User: The target is the DnaK suppressor protein from Rhizobium.

Target sequence: MSEKMENRLKTLRADLQRRVSAIDADLAAALDPDSEDRVTQLENDQVLMEMRKEAREQIISIDAALERLNHGSFGRCVRCLDPIDPGRLEAIPYTPYCVTCARLAG

Starting nanobody, numbered sequentially along the chain: EVQLVESGGRLVRTGGSLRLSCAASGFTFSSNTMGWFRQAPGKEREVVAAINGDGSNTWHADFVKGRFTISRDNAKNTVYLQMNSLKPEDTAVYYCAALSARGGPYGAANYYWGQGTQVTVSS

Modelled complex:
């Protein structure tokens, strides 16, 4: 589980980092001050910035999960210490919470 | 600011016992999972034991099971590690850790670390 899960987390992280980089490039191109479509461009930029924020938050969660793997604490809920269901880890490998504690957090 | 101060580490003989303490401040202690980790020279830091916020659930690594016991006193903002039947391979710097969880759609958990206390077990 640990070596296979580590590779999966690293692959997810790399995909998200590429997404962030692509969004950064699109936002740089969208900084033309002479554009007649400025209002539409600003609206698109807001969507891109929210997508980038989401991807960055996922990267933070993945890095925390990789730390738990490295220290040997991966696979248990960080709040209640119950084992996290294997199906949940398959769907969301970087989750720190079991289903119950995820609902309480949020 | 979060502060974790470990104490109690010293030199003990094989078979001996030792109790580590970790005084915590700067956060809501009773809401946070706490843990003990250790790092021997040239090795990665590894989890030894963990305890949830109200102390109702604990977990211990297999290599210390039956020998070490984590506990907490929420009135004193203190987490403990009772170490019995100590072996030379238990020699390490022992770190107290608080596991701070962040909200949000994905959740994140970060460690806050103490400075560590040295435990040395002689043959």
């Amino acid at each position: 589980m640990s070596e296979k899960m580590e590779n999966r987390l690293k692959t997810l992280r790399a995909d998200l980092q590429r997404r962030v980089s692509a969004i950064d490039a699109d936002l740089a191109a969208a900084l033309d001050p002479d554009s007649e479509d400025r209002v539409t461009q600003l609206e698109n930029d807001q969507v891109l910035m929210e997508m980038r924020k989401e991807a960055r938050e996922q990267i933070i969660s993945i890095d925390a999960a990789l730390e738990r793997l490295n220290h040997g604490s991966f696979g248990r809920c960080v709040r209640c210490l119950d084992p996290i269901d294997p199906g949940r880890l398959e769907a969301i490998p970087y989750t720190p919470y079991c289903v119950t504690c995820a609902r309480l957090a949020g | 600011e979060v502060q974790l101060v470990e104490s109690g580490g010293r030199l003990v003989r094989t078979g001996g016992s030792l109790r580590l303490s970790c005084a915590a401040s700067g956060f809501t202690f009773s809401s946070n999972t706490m843990g003990w980790f250790r790092q021997a020279p040239g090795k990665e830091r590894e989890v030894v034991a963990a305890i949830n916020g109200d102390g109702s659930n604990t977990w211990h690594a297999d290599f210390v099971k039956g020998r070490f016991t984590i506990s907490r006193d929420n009135a004193k903002n203190t987490v403990y590690l009772q170490m019995n039947s100590l072996k030379p391979e238990d020699t390490a710097v022992y770190y107290c850790a608080a596991l701070s969880a962040r909200g949000g759609p994905y959740g994140a958990a970060n460690y806050y670390w103490g400075q560590g206390t040295q435990v040395t077990v002689s043959s």

Model: All structures and binding effects discussed here are predicted by computation rather than measured.

User: What happens when the binder has glutamine in place of Thr58, histidine in place of Asn110 and phenylalanine in place of Tyr111?

Model: The design ranks about the same, so the starting nanobody remains the parent sequence. Phenylalanine lacks the hydroxyl that hydrogen-bonds to target Ser73, but its ring still lies against target Glu67, Arg68 and His71. Binder positions 58 and 110 only graze the target, while binder Ala108 gains contact with target Ile60 and Ser61, possibly offsetting the lost bond.

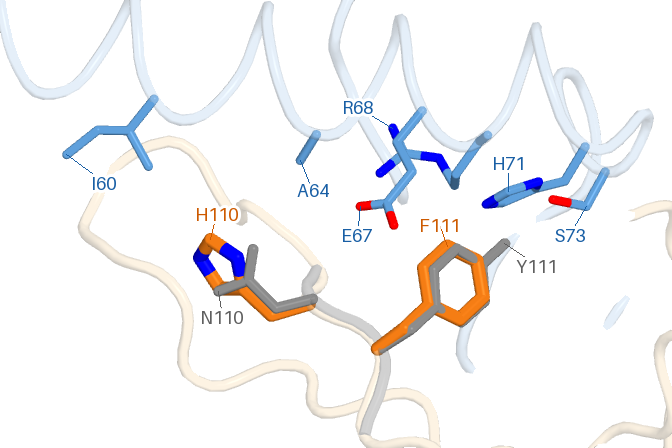
Phenylalanine in place of Tyr111 and histidine in place of Asn110, with old side chains gray, new ones orange and target residues, including His71 and Ser73, blue. Only one of the repeated predictions is pictured each time, with dashes for its possible hydrogen bonds; the discussion ignores those that don't recur across predictions.

User: What about leucine in place of Thr33, valine in place of Ile51 and alanine in place of Thr58?

Model: This design is predicted to bind worse. In CDR1, Thr33 hydrogen-bonds to the backbone of target Val78 and Arg79, whereas leucine offers only nonpolar contact with Val78 and Leu81. Binder Asn52 also loses contact with that Leu81. Since the other substitutions are peripheral, the missing hydrogen bonds are a plausible cause.

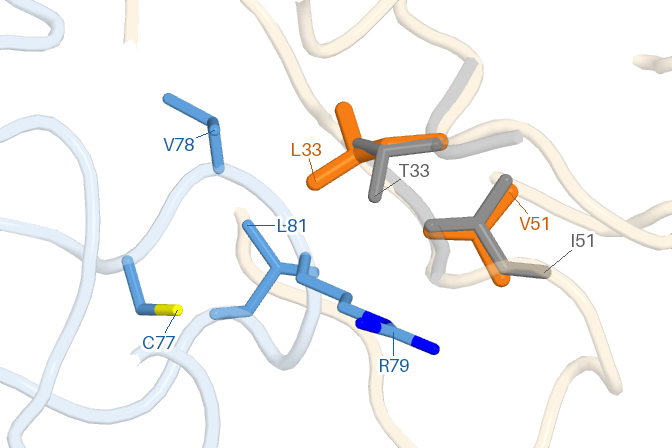
Leucine in place of Thr33 and valine in place of Ile51, near target Val78, Arg79 and Leu81.

User: And isoleucine in place of Asn52, threonine in place of Gly53 and tryptophan in place of Tyr106?

Model: It ranks far worse, and the binder cannot be placed reliably. In the parent sequence, Asn52 rests on target Cys80 and Leu81, and Tyr106 hydrogen-bonds to target Glu54 while touching Glu57, Gln58 and Tyr94. The branched or larger replacements may fit poorly, but none can be singled out.

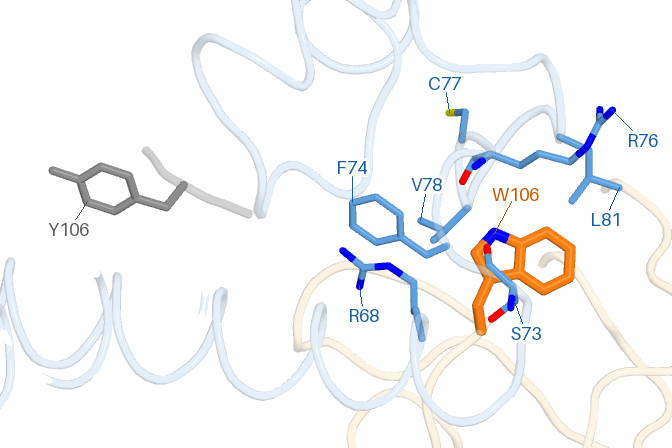
Tryptophan in place of Tyr106, with the variant laid onto the earlier pose and target Arg68, Arg76 and Val78 among the residues drawn.

User: How do glutamate in place of Asn57, valine in place of Leu99 and tyrosine in place of Arg102 fare?

Model: They come out far behind in the prediction, again without a trustworthy complex. Binder Asn57 normally hydrogen-bonds to target Asp82 and the Cys80 backbone, and binder Leu99 covers target Val78. Glutamate might repel the aspartate and valine might fall short, though both ideas are conjecture.

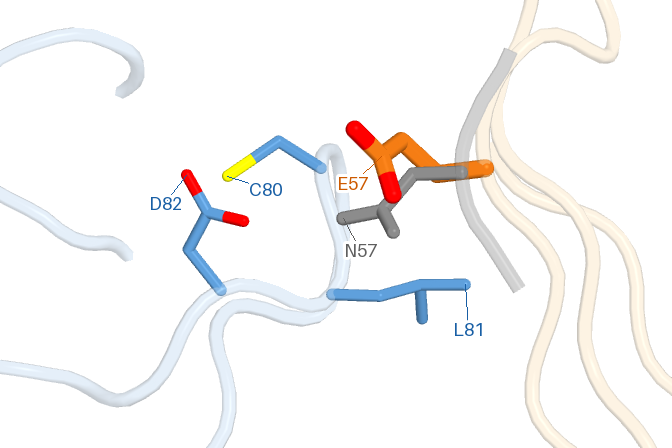
Glutamate in place of Asn57, with target Cys80, Leu81 and Asp82.

User: What of tyrosine in place of Trp59, valine in place of Ser100 and proline in place of Gly107?

Model: The combination is computed to be favorable and becomes the parent sequence. In CDR3, Pro107 keeps the backbone hydrogen bond to target Ser61 and adds contact with target Pro96 and Tyr97; its ring may also stiffen the loop. Binder Ala108 now meets target Ile60. Tyr59 leans on target Arg76 as tryptophan does, and position 100 has no lasting contact, making proline the likeliest contributor, though it is not isolated here.

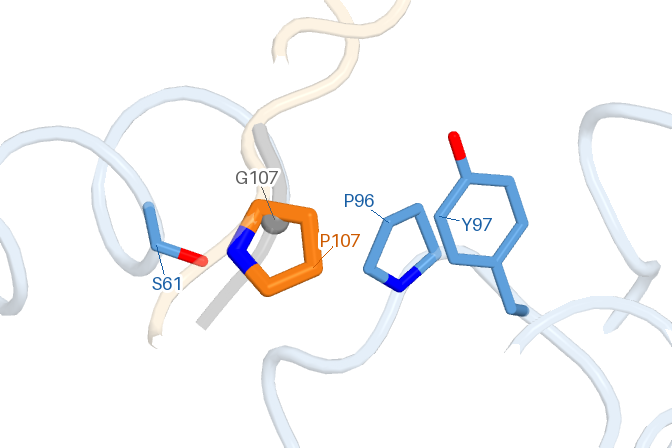
Proline in place of Gly107, beside target Ser61, Pro96 and Tyr97.

User: What follows from tryptophan in place of Tyr59, glycine in place of Pro107 and glycine in place of Ala109?

Model: The result is expected to be a much weaker binder. Position 59 still meets target Arg76, but Gly107 merely brushes target Ser61, Pro96 and Tyr97. Gly109 loses alanine's contact with target Val78 and its backbone hydrogen bond to target Arg68. The glycines remove nonpolar surface and probably loosen CDR3.

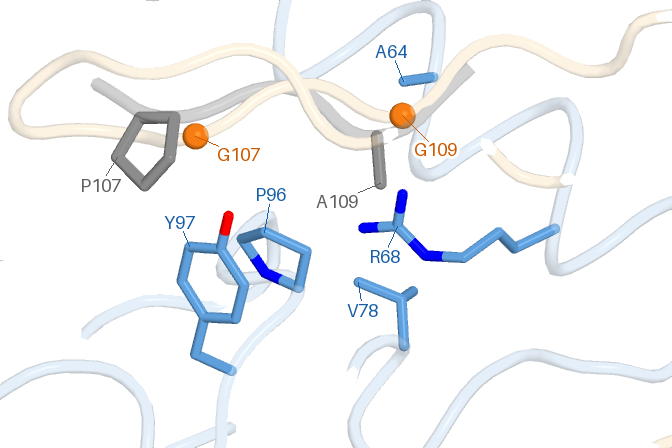
Glycine in place of both Pro107 and Ala109, with target Arg68, Val78, Pro96 and Tyr97.

User: And glutamine in place of Asn52, alanine in place of Pro105 and threonine in place of Pro107?

Model: This design ranks far worse, with no dependable binding arrangement. It removes the proline ring that sits on target Pro96 and Tyr97 and lengthens the side chain beside target Cys80 and Leu81. Losing both prolines may also free the loop, but these effects cannot be separated.

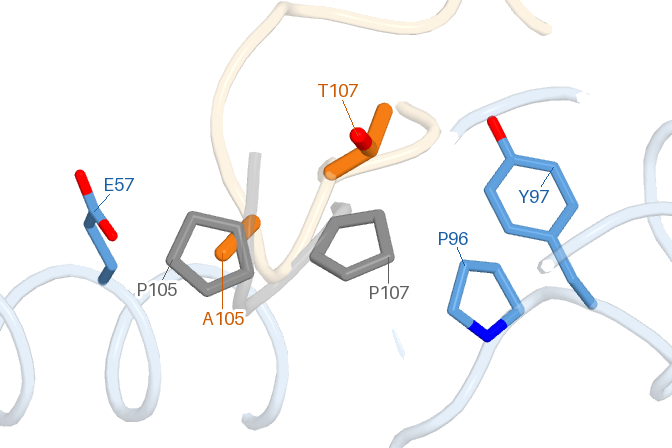
Threonine in place of Pro107 and alanine in place of Pro105, with target Glu57, Pro96 and Tyr97.

User: How about proline in place of Gly103 and leucine in place of Asn110?

Model: The pair comes out ahead in the prediction and is carried forward. Position 103 has no persistent contact either way, and Leu110 only skims target Ala64. Elsewhere, binder Arg102 gains a salt bridge to target Glu57 and contact with Ile60, while binder Ala109 loses its bond to target Arg68. The benefit may therefore be indirect, through the shape of CDR3.

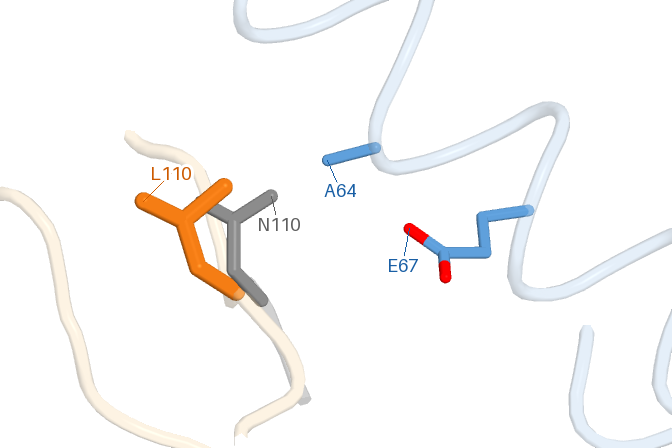
Leucine in place of Asn110, near target Ala64 and Glu67.

User: What does arginine in place of Asn57 do?

Model: It ranks level with the parent sequence and is not kept. A salt bridge to target Asp82 replaces the hydrogen bonds to Asp82 and the Cys80 backbone, and binder Asn52 loses contact with target Leu81. Gains and losses appear to cancel.

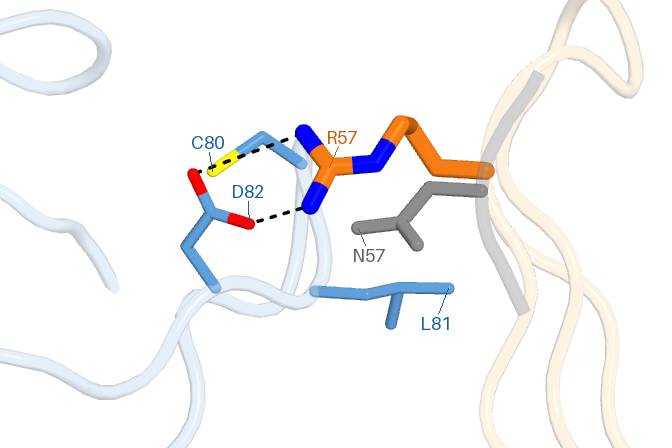
Arginine in place of Asn57, with target Cys80, Leu81 and Asp82.

User: And lysine in place of Asn57?

Model: Predicted binding is essentially unchanged, so asparagine stays. Lysine likewise trades the hydrogen bonds for a salt bridge to target Asp82. At this CDR2 position, a complementary charge seems worth about as much as a well-placed amide.

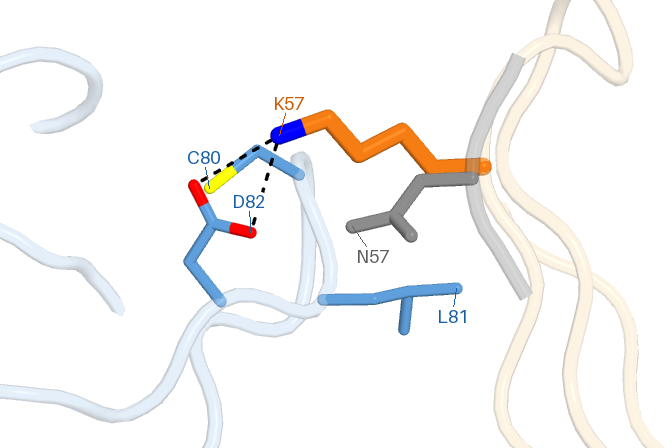
Lysine in place of Asn57, beside target Cys80, Leu81 and Asp82.

User: What about isoleucine in place of Leu110?

Model: The substitution is computed to be neutral, and leucine stays. Both isomers make only glancing contact with target Ala64, so the location of the branch probably matters little.

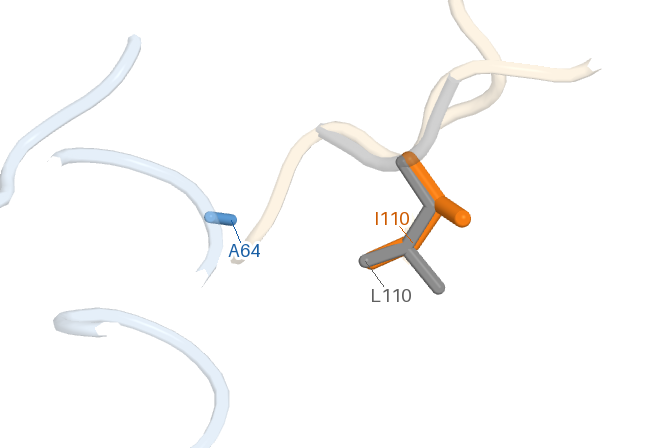
Isoleucine in place of Leu110, near target Ala64.

User: How does the binder fare with serine in place of Ile51, histidine in place of Asn52 and asparagine in place of Tyr106?

Model: It is predicted to bind far worse. Asn106 hydrogen-bonds to target Glu54, Gln58 and, through its backbone, Ser61, but lacks tyrosine's contact with target Tyr94. In CDR2, position 52 shifts from target Leu81 to Arg79. Binder Asn57 and Glu44 lose their bonds to target Asp82 and Asn70, respectively. New contacts, including a bond from binder Trp113 to target Glu67, apparently cannot make up for the missing ring and disturbed CDR2.

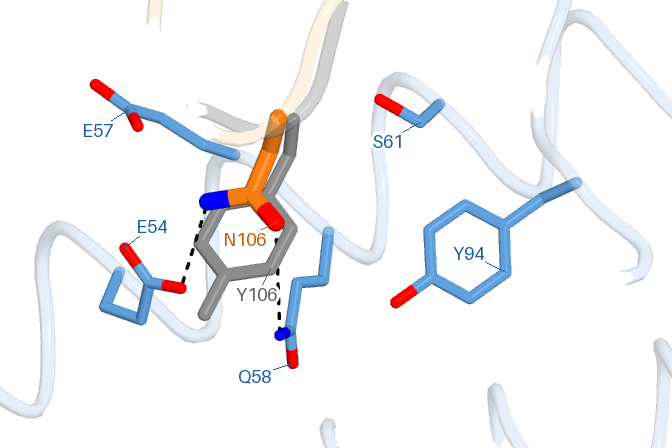
Asparagine in place of Tyr106, among target Glu54, Glu57, Gln58, Ser61 and Tyr94.

User: What is the effect of valine in place of Ala101?

Model: This design is expected to be a stronger binder and becomes the parent sequence. Alanine hardly reaches target Tyr97, whereas valine's additional methyl groups let it settle against that aromatic residue. The closer nonpolar fit likely explains the gain, which comes despite binder Arg102 losing its salt bridge to target Glu57.

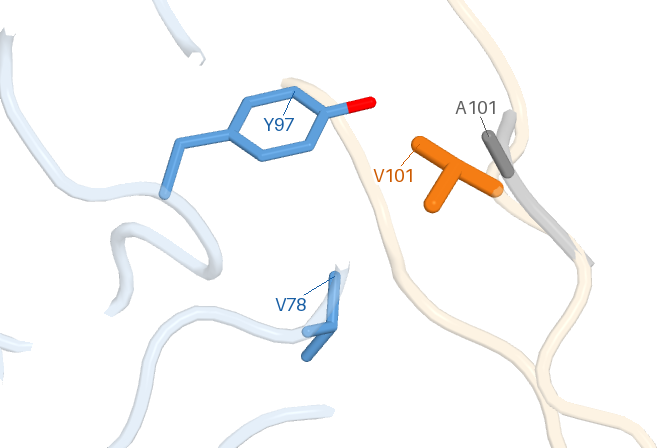
Valine in place of Ala101, with target Val78 and Tyr97.

User: And glycine in place of Pro107, on its own?

Model: That is computed to be unfavorable. Position 107 loses its close fit against target Pro96 and Tyr97 and its backbone bond to Ser61. Binder Tyr106 picks up a backbone bond to that serine and binder Arg102 regains its salt bridge, without closing the gap. This isolates proline's value, which probably reflects both contact and rigidity.

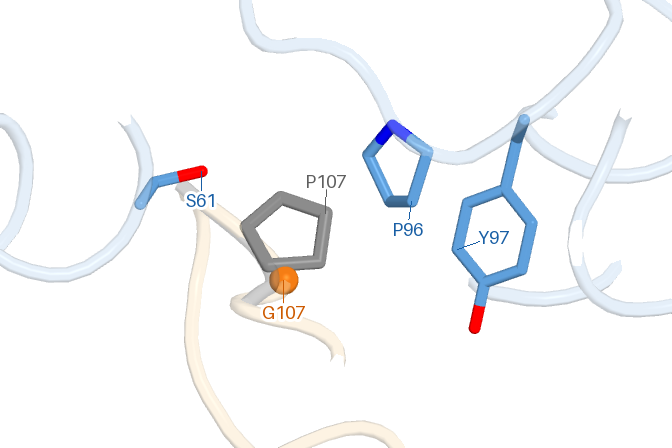
Glycine in place of Pro107, beside target Ser61, Pro96 and Tyr97.

User: What about phenylalanine in place of Val101, glutamine in place of Tyr106 and serine in place of Ala109?

Model: The design falls far behind in the prediction. Phe101 reaches target Arg79 and Ala105 as well as Tyr97, but Gln106 and Ser109 have no stable contact. Backbone bonds from binder Arg45 to target His71 and from binder Pro107 to target Ser61 also disappear. The bulky phenylalanine may displace the binder, or the other substitutions may release CDR3.

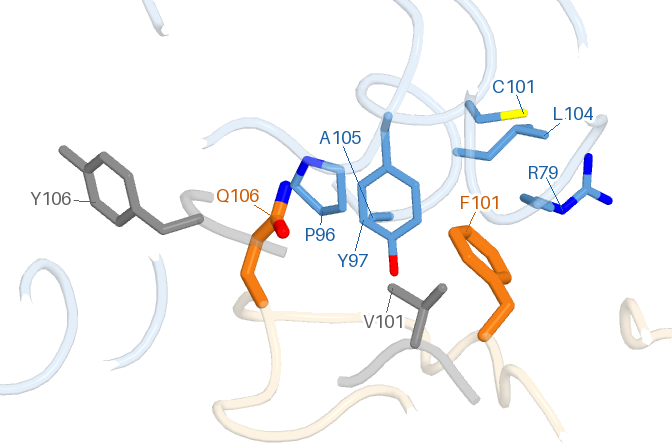
Glutamine in place of Tyr106 and phenylalanine in place of Val101, with the old binder laid onto the new pose near target Arg79, Tyr97 and Ala105.

User: How do methionine in place of Pro107 and leucine in place of Ala108 compare?

Model: Together they rank far worse. Met107 still touches target Pro96 and Tyr97, and Leu108 target Ile60, but both positions lose target Ser61. Binder Tyr106 gains a backbone bond to that serine while leaving target Tyr94, and binder Arg102 leaves target Ile60. Larger, more flexible side chains may push this turn out of position.

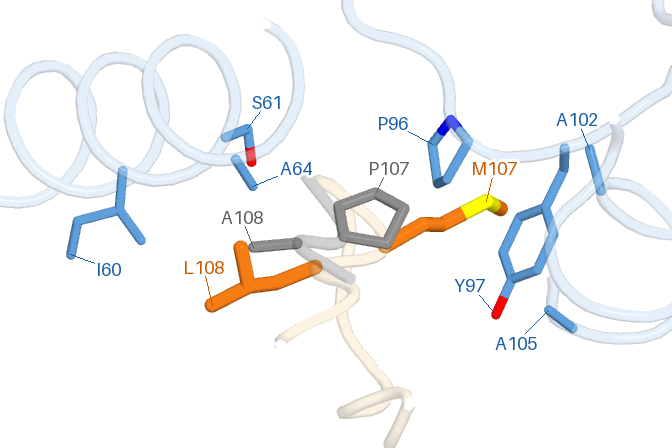
Methionine in place of Pro107 and leucine in place of Ala108, with target Ile60, Ser61, Pro96 and Tyr97.

User: What happens with glutamate in place of Tyr59?

Model: It comes out about even in the prediction, so tyrosine stays. Glutamate keeps the contact with target Arg76 and adds a salt bridge to it. The cost of drawing the charges away from water may cancel their attraction.

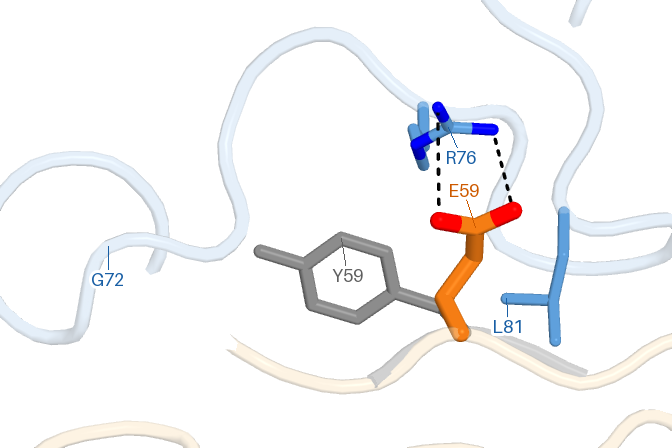
Glutamate in place of Tyr59, near target Gly72, Arg76 and Leu81.

User: And lysine in place of Tyr106?

Model: This design is predicted to bind worse. Lysine retains only the contact with target Gln58, giving up the hydrogen bond to Glu54 and the fit against Glu54, Glu57 and Tyr94. It forms no salt bridge with either glutamate, suggesting that this acidic patch prefers tyrosine's broad ring and hydroxyl to a flexible positive charge.

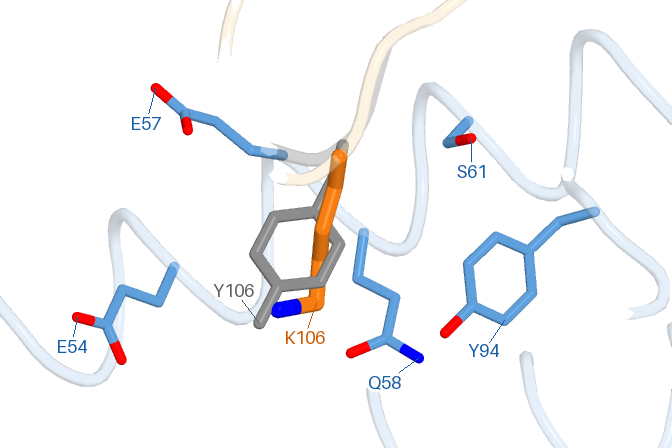
Lysine in place of Tyr106, among target Glu54, Glu57, Gln58 and Tyr94.

User: What of alanine in place of Gly53 and lysine in place of Pro105?

Model: The design ranks about the same, and the parent sequence stands. Position 53 makes no regular contact either way. Pro105 only grazes target Glu57, while lysine forms a salt bridge with target Glu54, a gain perhaps balanced by a more mobile loop.

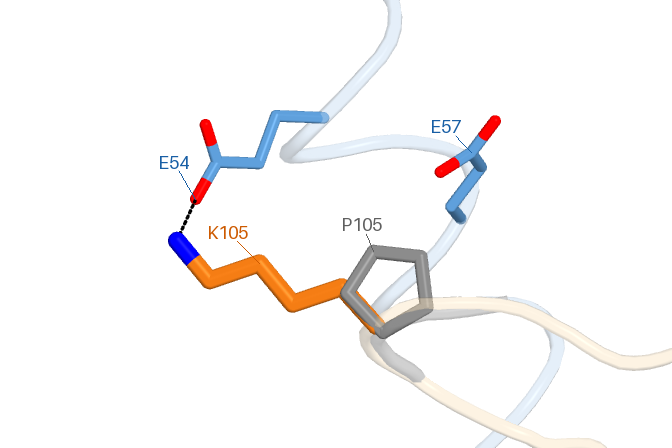
Lysine in place of Pro105, with target Glu54 and Glu57.

User: Which design is best overall?

Model: It is the one with tyrosine in place of Trp59, valine in place of both Ser100 and Ala101, proline in place of both Gly103 and Gly107, and leucine in place of Asn110. It ranks far better than the starting nanobody, and its interface is predicted with confidence.

Its sequence is: EVQLVESGGRLVRTGGSLRLSCAASGFTFSSNTMGWFRQAPGKEREVVAAINGDGSNTYHADFVKGRFTISRDNAKNTVYLQMNSLKPEDTAVYYCAALVVRPGPYPAALYYWGQGTQVTVSS

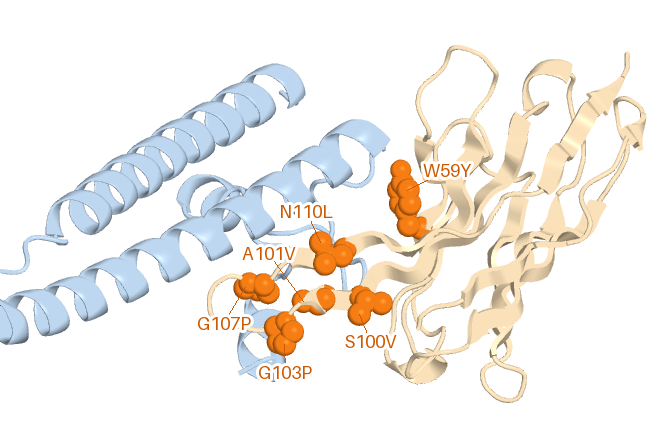
The whole final complex, with the target pale blue, the binder pale orange and side chains that differ from the start as orange spheres.

User: What does this target want from a binder?

Model: The predictions favor a closely fitting, probably rigid CDR3. That means tyrosine at 106 against target Glu54, Glu57, Gln58 and Tyr94, proline at 107 against target Pro96 and Tyr97, and valine at 101 against that same Tyr97. Single substitutions support each choice. Less directly, the predictions favor small alanines at 108 and 109, beside target Ile60 and Val78, respectively.

On the target loop from Val78 to Asp82, they favor polar partners, with Thr33, Asn52 and Asn57 retained in the binder, although arginine or lysine serves about equally at 57. Binder position 59 accepts tyrosine or glutamate against target Arg76. Binder Tyr111 and the framework residues Phe37, Arg45, Val47 and Trp113 surround target His71, though no substitution tests those framework positions.

The predictions argue against glycine at 107 and lysine at 106 and, from combined substitutions only, against bulk at 101, 107 and 108 or loss of the hydroxyl at 33. Added salt bridges bring no clear predicted gain, so a snug fit appears to matter more here than extra charge.